Target, a YgiT-type zinc finger domain-containing protein from Fodinibius salinus: MNLVNGNGNGNSQRNNIQVSADELTVVECECGGSVFQQAHQIHKLSAAHPKNPTGEPQFMNLPVHICLNCGHVKTNQDLTE

Starting antibody Fv: VH: QVQLQQSDAELVKPGASVKISCKASGYLFEYHQIHWAKQKPEQGLEWIGYILLLLGLIKYNEKFKGKATLTADKSSSTAYMQLNSLTSEDSAVYFCKRHEKSHWGQGTTLTVSS VL: DIQMTQSPASLSVSVGETVTITCRASENIGKFLAWYQQKQGKSPQLLVYAMSKLADGVPSRFSGSGSGTQYSLKINSLQSEDFGSYYCQHSTMQSVTFGGGTRLEIK

Backbone model:
């Protein structure tokens, strides 16, 4: 889970997988659409929460992918199958 | 594993209302569309509508506006379809389904009999 | 609204035969078409999406294709478990439309 401090930037380490574009497959919606609009649901852990030792609110952005044809939503979990 | 469990068959009188449930498990309920479809005996499938809690969206087939009302409860992971002013034309099997991967409920048979 | 005209309405065939079921859309719908199988007394199951992609676990004897407004589901070497009803489906953000269905019966 990636949390973002209310007054700082996070930087996560990337996987170093190297592939060419033609080794990838296009993710498709069940309706046949393959173009998605990305948006985020913002989750907050209160500064006062007992499991938050930082004294500042912490945030997680949960990405969602909205099919531009039918409006179906895919989460990152859905992308892993 | 994704599962959609529908409520039991209903036998009701004309003019009544009925509320069919579709309980979901195995996924993040509010993030996926739940569709409903009607199938009369020995006939094809007819789309009723869908609900998507994440975006607050409810869409209906125009034929079913006023007949069907779709709701959902996040805390119980359950979608509902209420059918009003029942007639014999509403006798059918009703299915719910999740759009992603097309998981379907087992169907709920509604019989409207005088 | 998009209308889907499915044919034939029914078909009687033997195990091992190859069959083709068609859907015609009232306008060009690109690859936004799916095929479902429904066995007697059961819920429909997805076979093909995006016109030609097989759903997970669907045998390769099934295939989907389309040109213009005509779409086809082909079943090579029918097996006994393939008998039942088949439906095409088109969807948008506003609506879902099913074809009228094809009942595939033995003999």
């Amino acid at each position: 889970m990636n949390l973002v401090n209310g007054n700082g930037n996070g930087n996560s380490q990337r996987n170093n997988i190297q592939v060419s574009a033609d080794e990838l497959t296009v993710v498709e919606c069940e309706c046949g659409g393959s173009v998605f609009q990305q948006a985020h649901q913002i989750h907050k852990l209160s500064a006062a929460h007992p499991k938050n030792p930082t004294g500042e609110p912490q945030f997680m952005n949960l990405p969602v992918h909205i099919c531009l044809n039918c409006g179906h939503v895919k989460t990152n979990q859905d992308l892993t199958e | 594993q994704v599962q959609l469990q529908q409520s039991d068959a209903e036998l009701v009188k004309p003019g009544a209302s009925v509320k069919i449930s579709c309980k979901a498990s195995g996924y993040l309920f509010e993030y996926h569309q739940i569709h409903w479809a009607k199938q009369k005996p020995e006939q094809g499938l007819e789309w009723i509508g869908y609900i998507l809690l994440l975006l607050g969206l409810i869409k209906y087939n125009e034929k079913f506006k006023g007949k069907a009302t779709l709701t959902a409860d996040k805390s119980s992971s359950t979608a509902y379809m209420q059918l009003n002013s029942l007639t014999s034309e509403d006798s059918a099997v009703y299915f719910c389904k999740r759009h992603e991967k097309s998981h379907w409920g087992q169907g709920t048979t509604l019989t409207v009999s005088s | 609204d998009i209308q889907m005209t499915q044919s034939p309405a029914s078909l009687s065939v033997s195990v091992g035969e190859t069959v083709t079921i068609t859907c015609r859309a009232s306008e060009n719908i690109g690859k936004f078409l799916a095929w479902y199988q429904q066995k007697q007394g059961k819920s429909p199951q997805l076979l093909v999406y995006a016109m030609s992609k097989l759903a997970d676990g669907v045998p390769s004897r099934f295939s989907g294709s389309g040109s213009g407004t005509q779409y086809s589901l082909k079943i090579n070497s029918l097996q006994s478990e393939d008998f039942g009803s088949y439906y095409c489906q088109h969807s948008t953000m506003q609506s879902v439309t099913f074809g009228g269905g094809t009942r595939l019966e033995i003999k």

The site comprises the target's E28–G33 loop, the strands and turn from V64 to T75, and neighbours such as Q41. It offers acidic side chains, exposed backbone and a small hydrophobic patch. Binder residues carry the prefix VH or VL, and unprefixed residues are the target's. Numbering is sequential along each chain.

All structures and binding outcomes here are computer predictions, not measurements. Each trial modifies the parent sequence, meaning the best design so far.

## Trial 1

Q: VH Y31 hydrogen-bonds to Q41 and lies against L62, V64 and T75. VL K53 touches E28, and VL D56 sits near the like-charged E81. What do VH Y31E, VL K53L and VL D56E do?

A: The variant ranks far lower and is discarded, with no reliable structure to inspect. Putting a charge where a ring covered hydrophobic surface is a plausible cause, though no substitution is isolated.

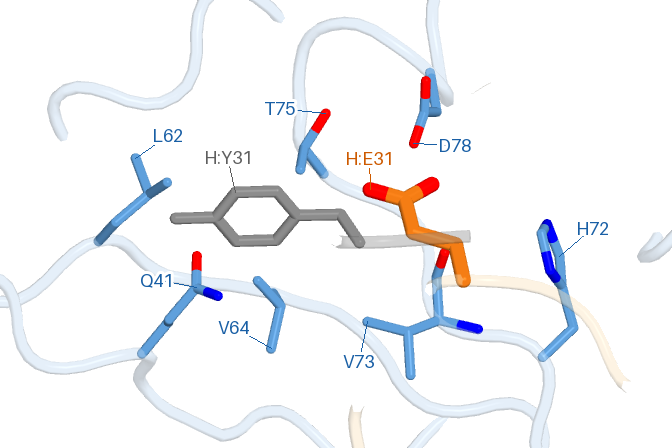
VH Y31E near Q41, V64 and T75, with the old side chain gray, the new one orange and target residues blue. The close-ups each come from a single predicted structure, whose polar contacts are dashed; the discussion ignores those that don't recur across predictions.

## Trial 2

Q: VH K101 pairs with E81 and bonds through its backbone to E30. VL K31 pairs with E28, while VL M93 shares a backbone hydrogen bond with N69 and touches C70 and G71. How do VH K101P, VL K31R and VL M93Y fare?

A: They are expected to reduce affinity greatly, so the parent sequence stays. The complex cannot be modelled confidently. Proline lacks both lysine's charge and a backbone NH, which may matter at VH 101.

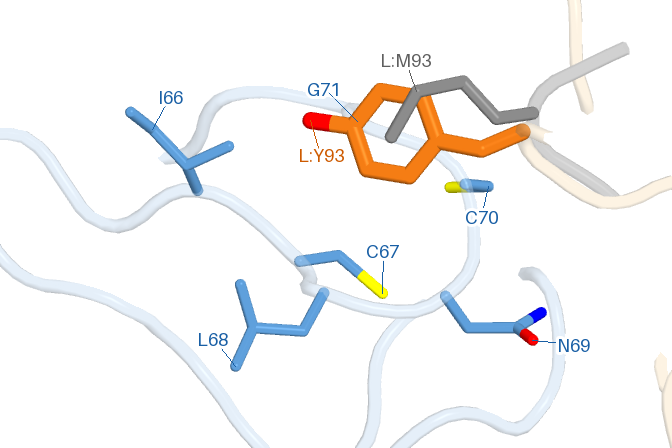
VL M93Y beside target residues I66 to G71.

## Trial 3

Q: VH L54 touches V64 and V73, VH E100 bonds to H72 and K74, and VL K31 pairs with E28. What follows from VH L54F, VH E100P and VL K31R?

A: This design ranks higher and becomes the parent sequence. VH P100 nestles against E30, C31, C70 and H72, VH F54 also reaches Q41, and VL R31 adds a hydrogen bond to the G32 backbone. VH Y31 exchanges its Q41 bond for backbone bonds to H72 and V73. A closer fit probably outweighs the lost salt bridge, but the credit cannot be divided.

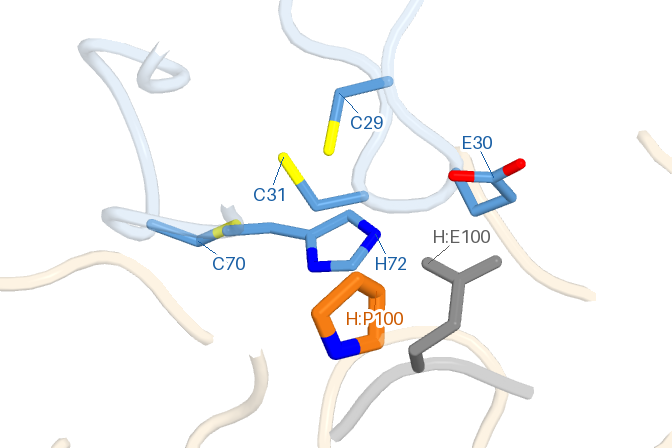
VH E100P near E30, C31, C70 and H72, with the old binder laid onto the new pose.

## Trial 4

Q: VH L52 in CDR-H2 rests on G71, and the framework residue VL Y49 on E30. What happens with VH L52Y and VL Y49K?

A: The pair ranks lower and is dropped. VH Y52 hydrogen-bonds to the G71 and V73 backbone, and VL K49 forms a salt bridge with E30, but VH Y31 loses its hold on V73. The new bonds may displace more useful ones.

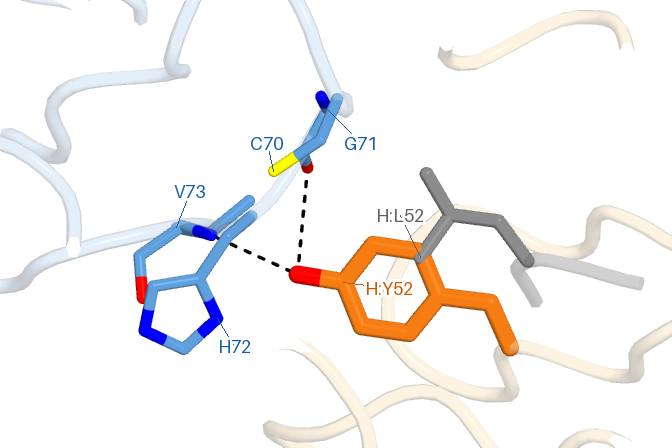
VH L52Y beside G71, H72 and V73.

## Trial 5

Q: VH L52 touches G71, VH P100 sits against both cysteine-bearing loops, and VL F32 covers C31 to G33 and N69. How do VH L52W, VH P100Y and VL F32Y compare?

A: Predicted affinity falls sharply, and none is kept. No dependable pose emerges. All three side chains grow, so crowding is a reasonable guess.

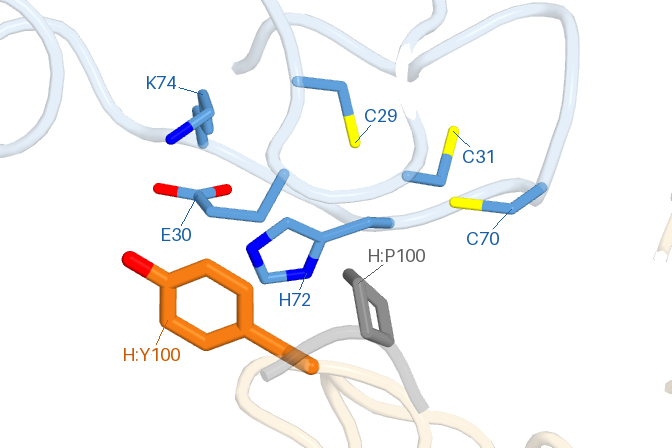
VH P100Y near E30, C70 and H72, with the variant laid onto the earlier design's pose.

## Trial 6

Q: VH F54 touches Q41, V64 and V73, VL F32 covers C31 to G33 and N69, and VL T92 meets N69. What is the effect of VH F54L, VL F32A and VL T92N?

A: The set is expected to reduce affinity and is rejected. VH L54 retains only V73, VL A32 merely grazes the target, and VL N92 still meets N69. VH Y31 also loses its backbone bonds. Removing two rings probably costs too much packing.

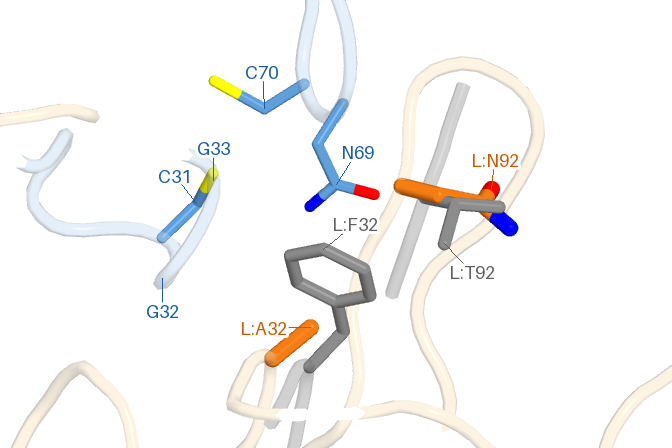
VL F32A and VL T92N near G32 and N69.

## Trial 7

Q: VH H32 lies against H72, and VL F32 against C31 to G33 and N69. Where do VH H32Y and VL F32P place the design?

A: It ranks higher, and both substitutions enter the parent sequence. VH Y32 keeps the H72 contact, VL P32 touches just G32 and N69, and VL S91 regains a backbone bond to N69. Proline may shape CDR-L1 favorably, or tyrosine may suit H72 better; this trial cannot distinguish them.

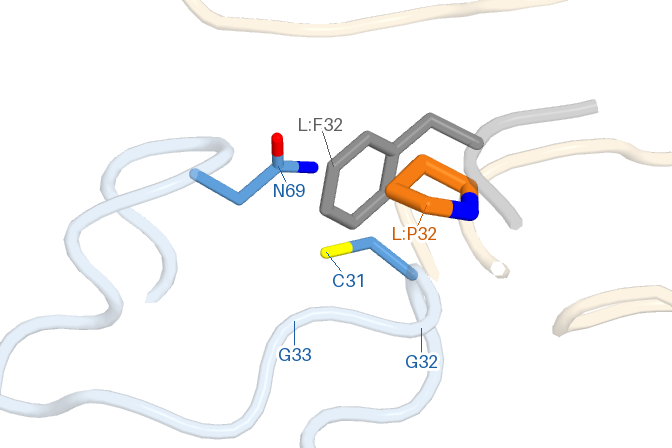
VL F32P beside C31, G32, G33 and N69.

## Trial 8

Q: VH Y31 makes backbone bonds to H72 and V73, and VL P32 touches G32 and N69. What comes of VH Y31L and VL P32R?

A: They rank far lower and are set aside. VL R32 gains a hydrogen bond to N69, but VH L31 loses both backbone bonds, and VH P100 slips off C31 and C70. Either substitution may have shifted how the binder sits.

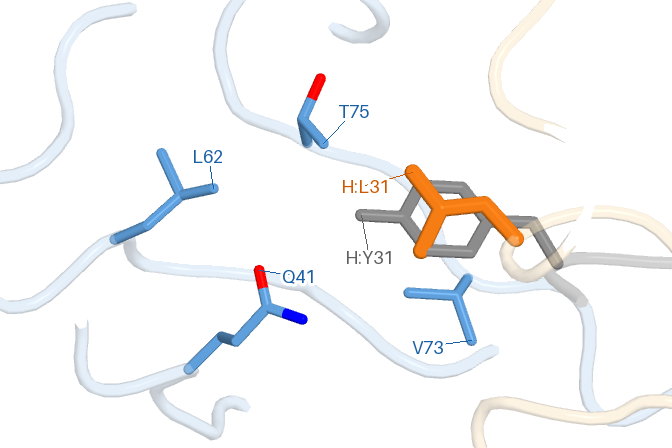
VH Y31L near Q41, V73 and T75.

## Trial 9

Q: In CDR-H3, VH H99 grazes C31 and C70, while VH P100 contacts those plus E30 and H72. VL P32 meets G32 and N69. What do VH H99D, VH P100G and VL P32A yield?

A: Weaker binding is predicted, leaving the parent sequence in place. VH D99 hydrogen-bonds to H72, but VH G100 and VL A32 make only faint contact. Replacing both prolines likely sacrifices packing and loop rigidity.

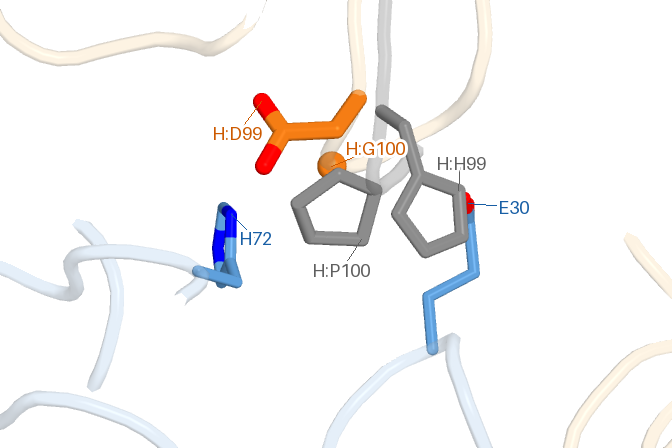
VH P100G and VH H99D near E30 and H72, with the old binder laid onto the new pose.

## Trial 10

Q: VH Y31 holds H72 and V73, VH Q33 hydrogen-bonds to the C70 backbone, and VL T92 touches N69. How does the design respond to VH Y31F, VH Q33N and VL T92N?

A: The combination is expected to enhance affinity and is carried forward. VH F31 keeps both backbone bonds and adds T75, while the two asparagines preserve their predecessors' contacts. These conservative changes may refine the fit, though the contacts do not clearly explain the gain.

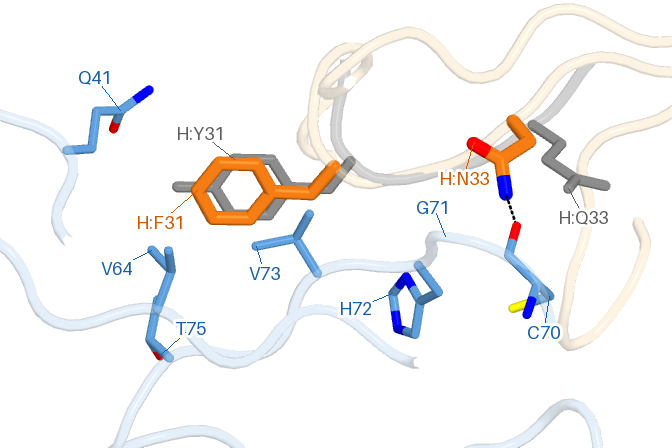
VH Y31F and VH Q33N near C70, H72, V73 and T75.

## Trial 11

Q: VH F31 engages H72, V73 and T75, VH P100 meets E30, C31, C70 and H72, and VL Y49 rests on E30. What about VH F31I, VH P100L and VL Y49K?

A: The result ranks far below the parent sequence, which stays. VH I31 only brushes H72, VH L100 misses C70, and VL K49 hardly reaches E30. Losing the backbone bonds at VH 31 probably contributes.

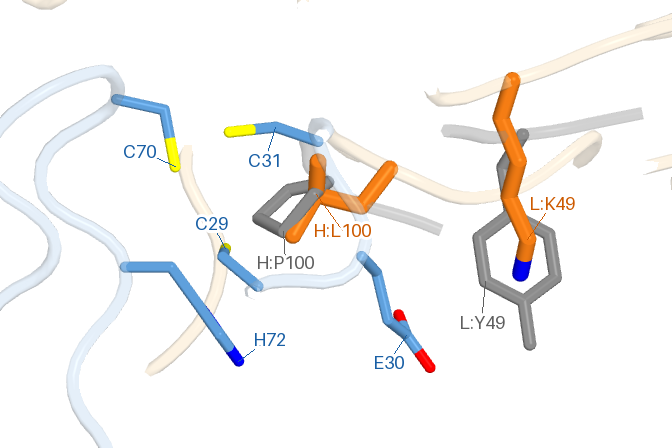
VH P100L and VL Y49K near E30, C31 and H72.

## Trial 12

Q: VH L52 grazes C70, VH F54 covers V64, I66 and V73, and VL A50 skims E28 and E30 to G32. How do VH L52R, VH F54N and VL A50V perform?

A: A large loss of affinity is predicted, and they are dropped. VH R52 touches G71, and VL V50 presses on E30 to G32. VH N54 bonds to the G71 backbone but abandons V64 and I66, suggesting that the hydrophobic patch needs a nonpolar cover.

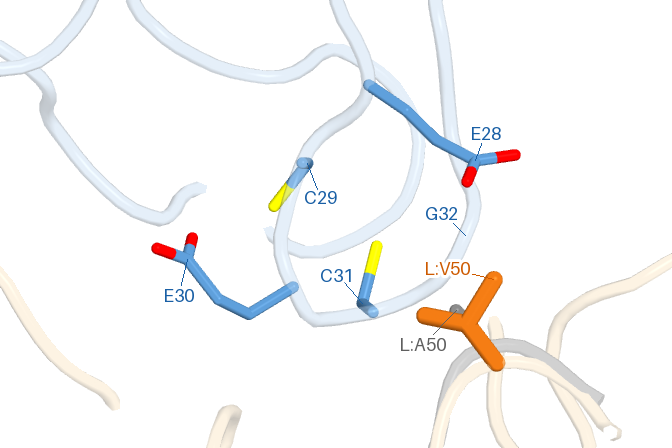
VL A50V beside target residues E28 to G32.

## Trial 13

Q: VL P32 touches G32 and N69. VL M93 in CDR-L3 touches L68 and C70 and shares a backbone bond with N69. What results from VL P32Y and VL M93Y?

A: The variant ranks lower and is not kept. Both tyrosines reach more of the target, and VL Y93 bonds to the C67 backbone, while VL R31 loses packing against E28 and G32. The contacts alone do not explain the decline.

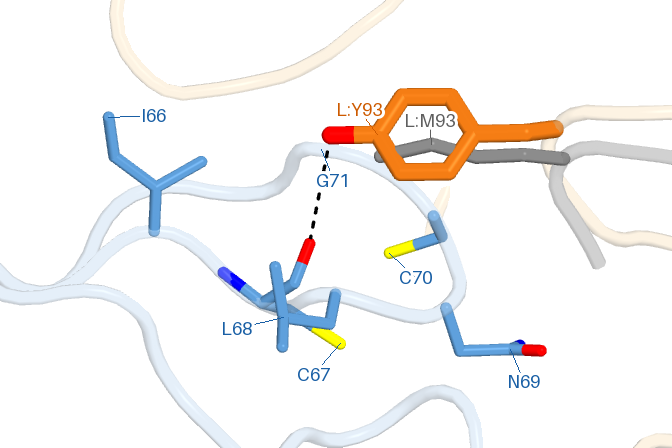
VL M93Y near C67, L68, N69 and C70.

## Trial 14

Q: VL Y49 lies against E30, and VL K53 forms a salt bridge with E28. What do VL Y49F and VL K53S change?

A: Predicted affinity is essentially unchanged, and the parent sequence is retained. VL F49 still meets E30, while VL S53 has no stable contact. The hydroxyl and this salt bridge appear dispensable, the latter perhaps because VL R31 also pairs with E28.

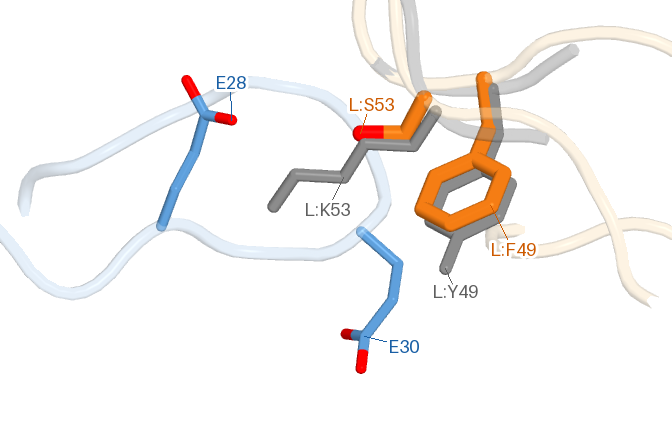
VL Y49F and VL K53S beside E28 and E30.

## Trial 15

Q: VH F31 engages H72, V73 and T75, VH N33 bonds to the C70 backbone, and VL P32 meets G32 and N69. Where do VH F31I, VH N33S and VL P32L rank?

A: They rank far lower and are discarded. VH I31 loses T75 and the backbone bond to V73, VH S33 makes no lasting contact, and VL L32 adds C31. Serine is probably too short to reach C70, and isoleucine again seems a poor replacement for the ring.

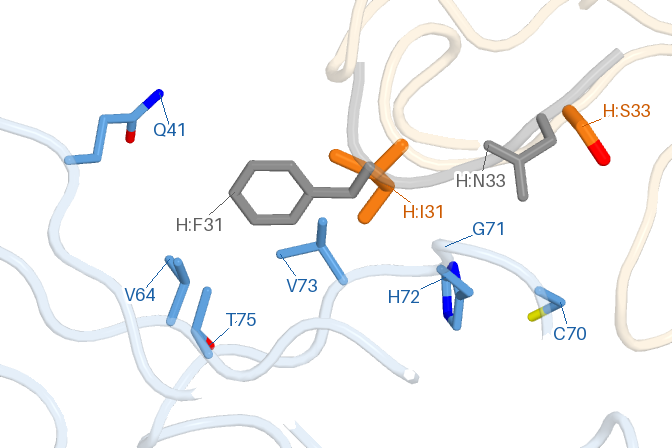
VH F31I and VH N33S near C70, H72 and V73.

## Trial 16

Q: VH P100 contacts E30, C31, C70 and H72, VL P32 meets G32 and N69, and VL M93 lies along L68 to C70. What happens with VH P100V, VL P32Y and VL M93Y?

A: These are expected to reduce affinity greatly and are rejected. The tyrosines still contact the target, but VH V100 loses both cysteines. Because the same VL pair cost less in trial 13, the valine likely accounts for the extra decline.

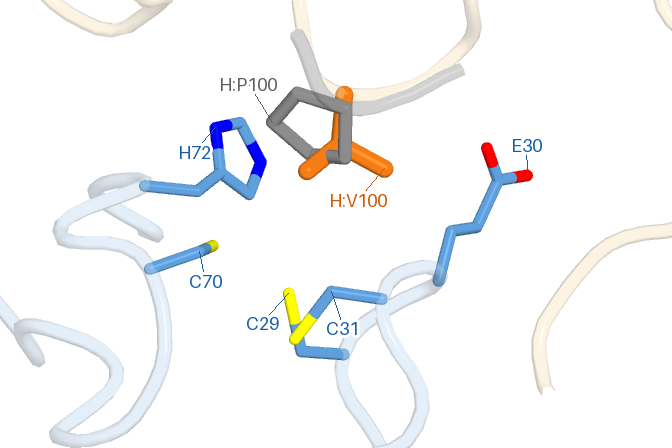
VH P100V near E30, C31, C70 and H72.

## Trial 17

Q: VH N33 bonds to the C70 backbone, VH K101 rests on E30, and VL P32 touches G32 and N69. How do VH N33R, VH K101D and VL P32N fare?

A: The design ranks far lower, so the parent sequence stands. VH R33 keeps the C70 bond, but VH D101 disengages and VL N32 makes only glancing contact. Repulsion between the new aspartate and E30 may contribute.

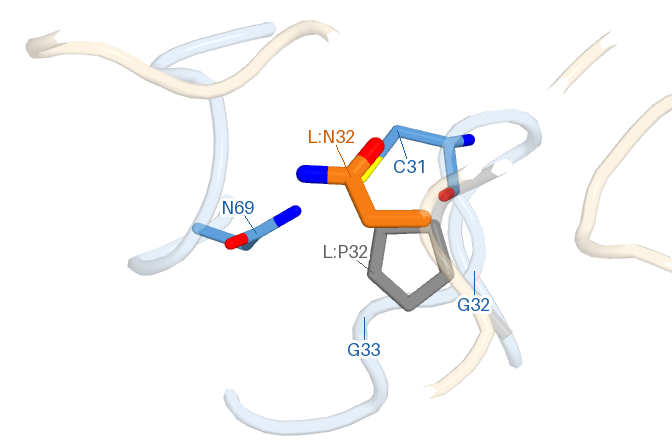
VL P32N beside C31, G32 and N69.

## Trial 18

Q: VH L55 touches I66, and VH P100 sits against E30, C31, C70 and H72. What is the outcome of VH L55F and VH P100V?

A: Much weaker binding is predicted, and neither is adopted. VH F55 still meets I66, but VH F54 loses it, and VH V100 misses C70. Together with trial 16, this suggests that valine cannot reproduce proline's fit.

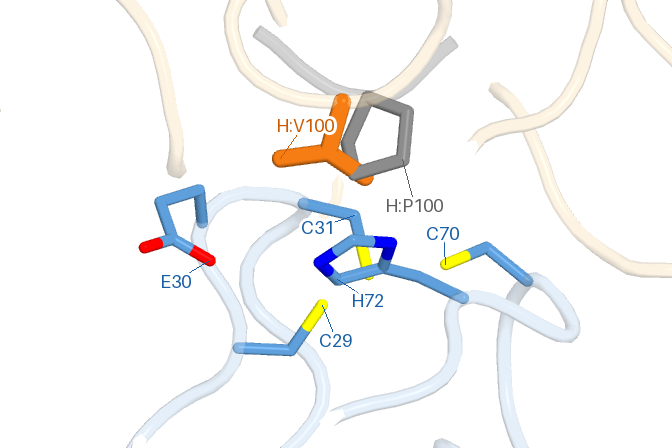
VH P100V beside E30, C31, C70 and H72.

## What the target wants

The best design overall comes from trial 10: VH: QVQLQQSDAELVKPGASVKISCKASGYLFEFYNIHWAKQKPEQGLEWIGYILLFLGLIKYNEKFKGKATLTADKSSSTAYMQLNSLTSEDSAVYFCKRHPKSHWGQGTTLTVSS VL: DIQMTQSPASLSVSVGETVTITCRASENIGRPLAWYQQKQGKSPQLLVYAMSKLADGVPSRFSGSGSGTQYSLKINSLQSEDFGSYYCQHSNMQSVTFGGGTRLEIK

It carries VH Y31F, VH H32Y, VH Q33N, VH L54F, VH E100P, VL K31R, VL F32P and VL T92N. It ranks far higher than the start, and its interface is predicted with moderate confidence.

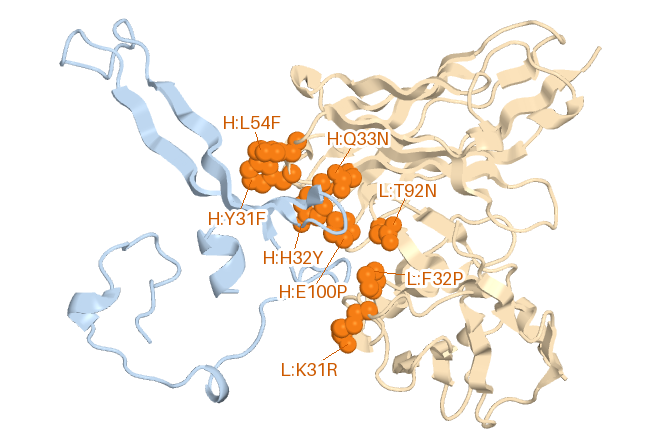
The final complex, with the target pale blue, the binder pale orange and side chains that differ from the start as orange spheres.

The predictions favor proline at VH 100, against E30, C31, C70 and H72, and at VL 32, against G32 and N69. Every variant that replaced either proline ranked lower, though always alongside other substitutions. They also favor aromatic rings at VH 31, whose backbone bonds to H72 and V73, and at VH 54, over V64, I66 and V73. In support, the best design has tyrosine at VH 32 against H72, an amide at VH 33 reaching the C70 backbone, a positive charge at VL 31 facing E28, and CDR-L3 backbone bonds to N69.

The predictions disfavor combinations that put aliphatic or acidic residues at VH 31, a small polar residue at VH 54, larger side chains at VH 52 or VL 93, or proline or aspartate at VH 101. Extra contacts alone are a poor guide, since several variants gain hydrogen bonds yet rank lower, apparently by disturbing the fit elsewhere.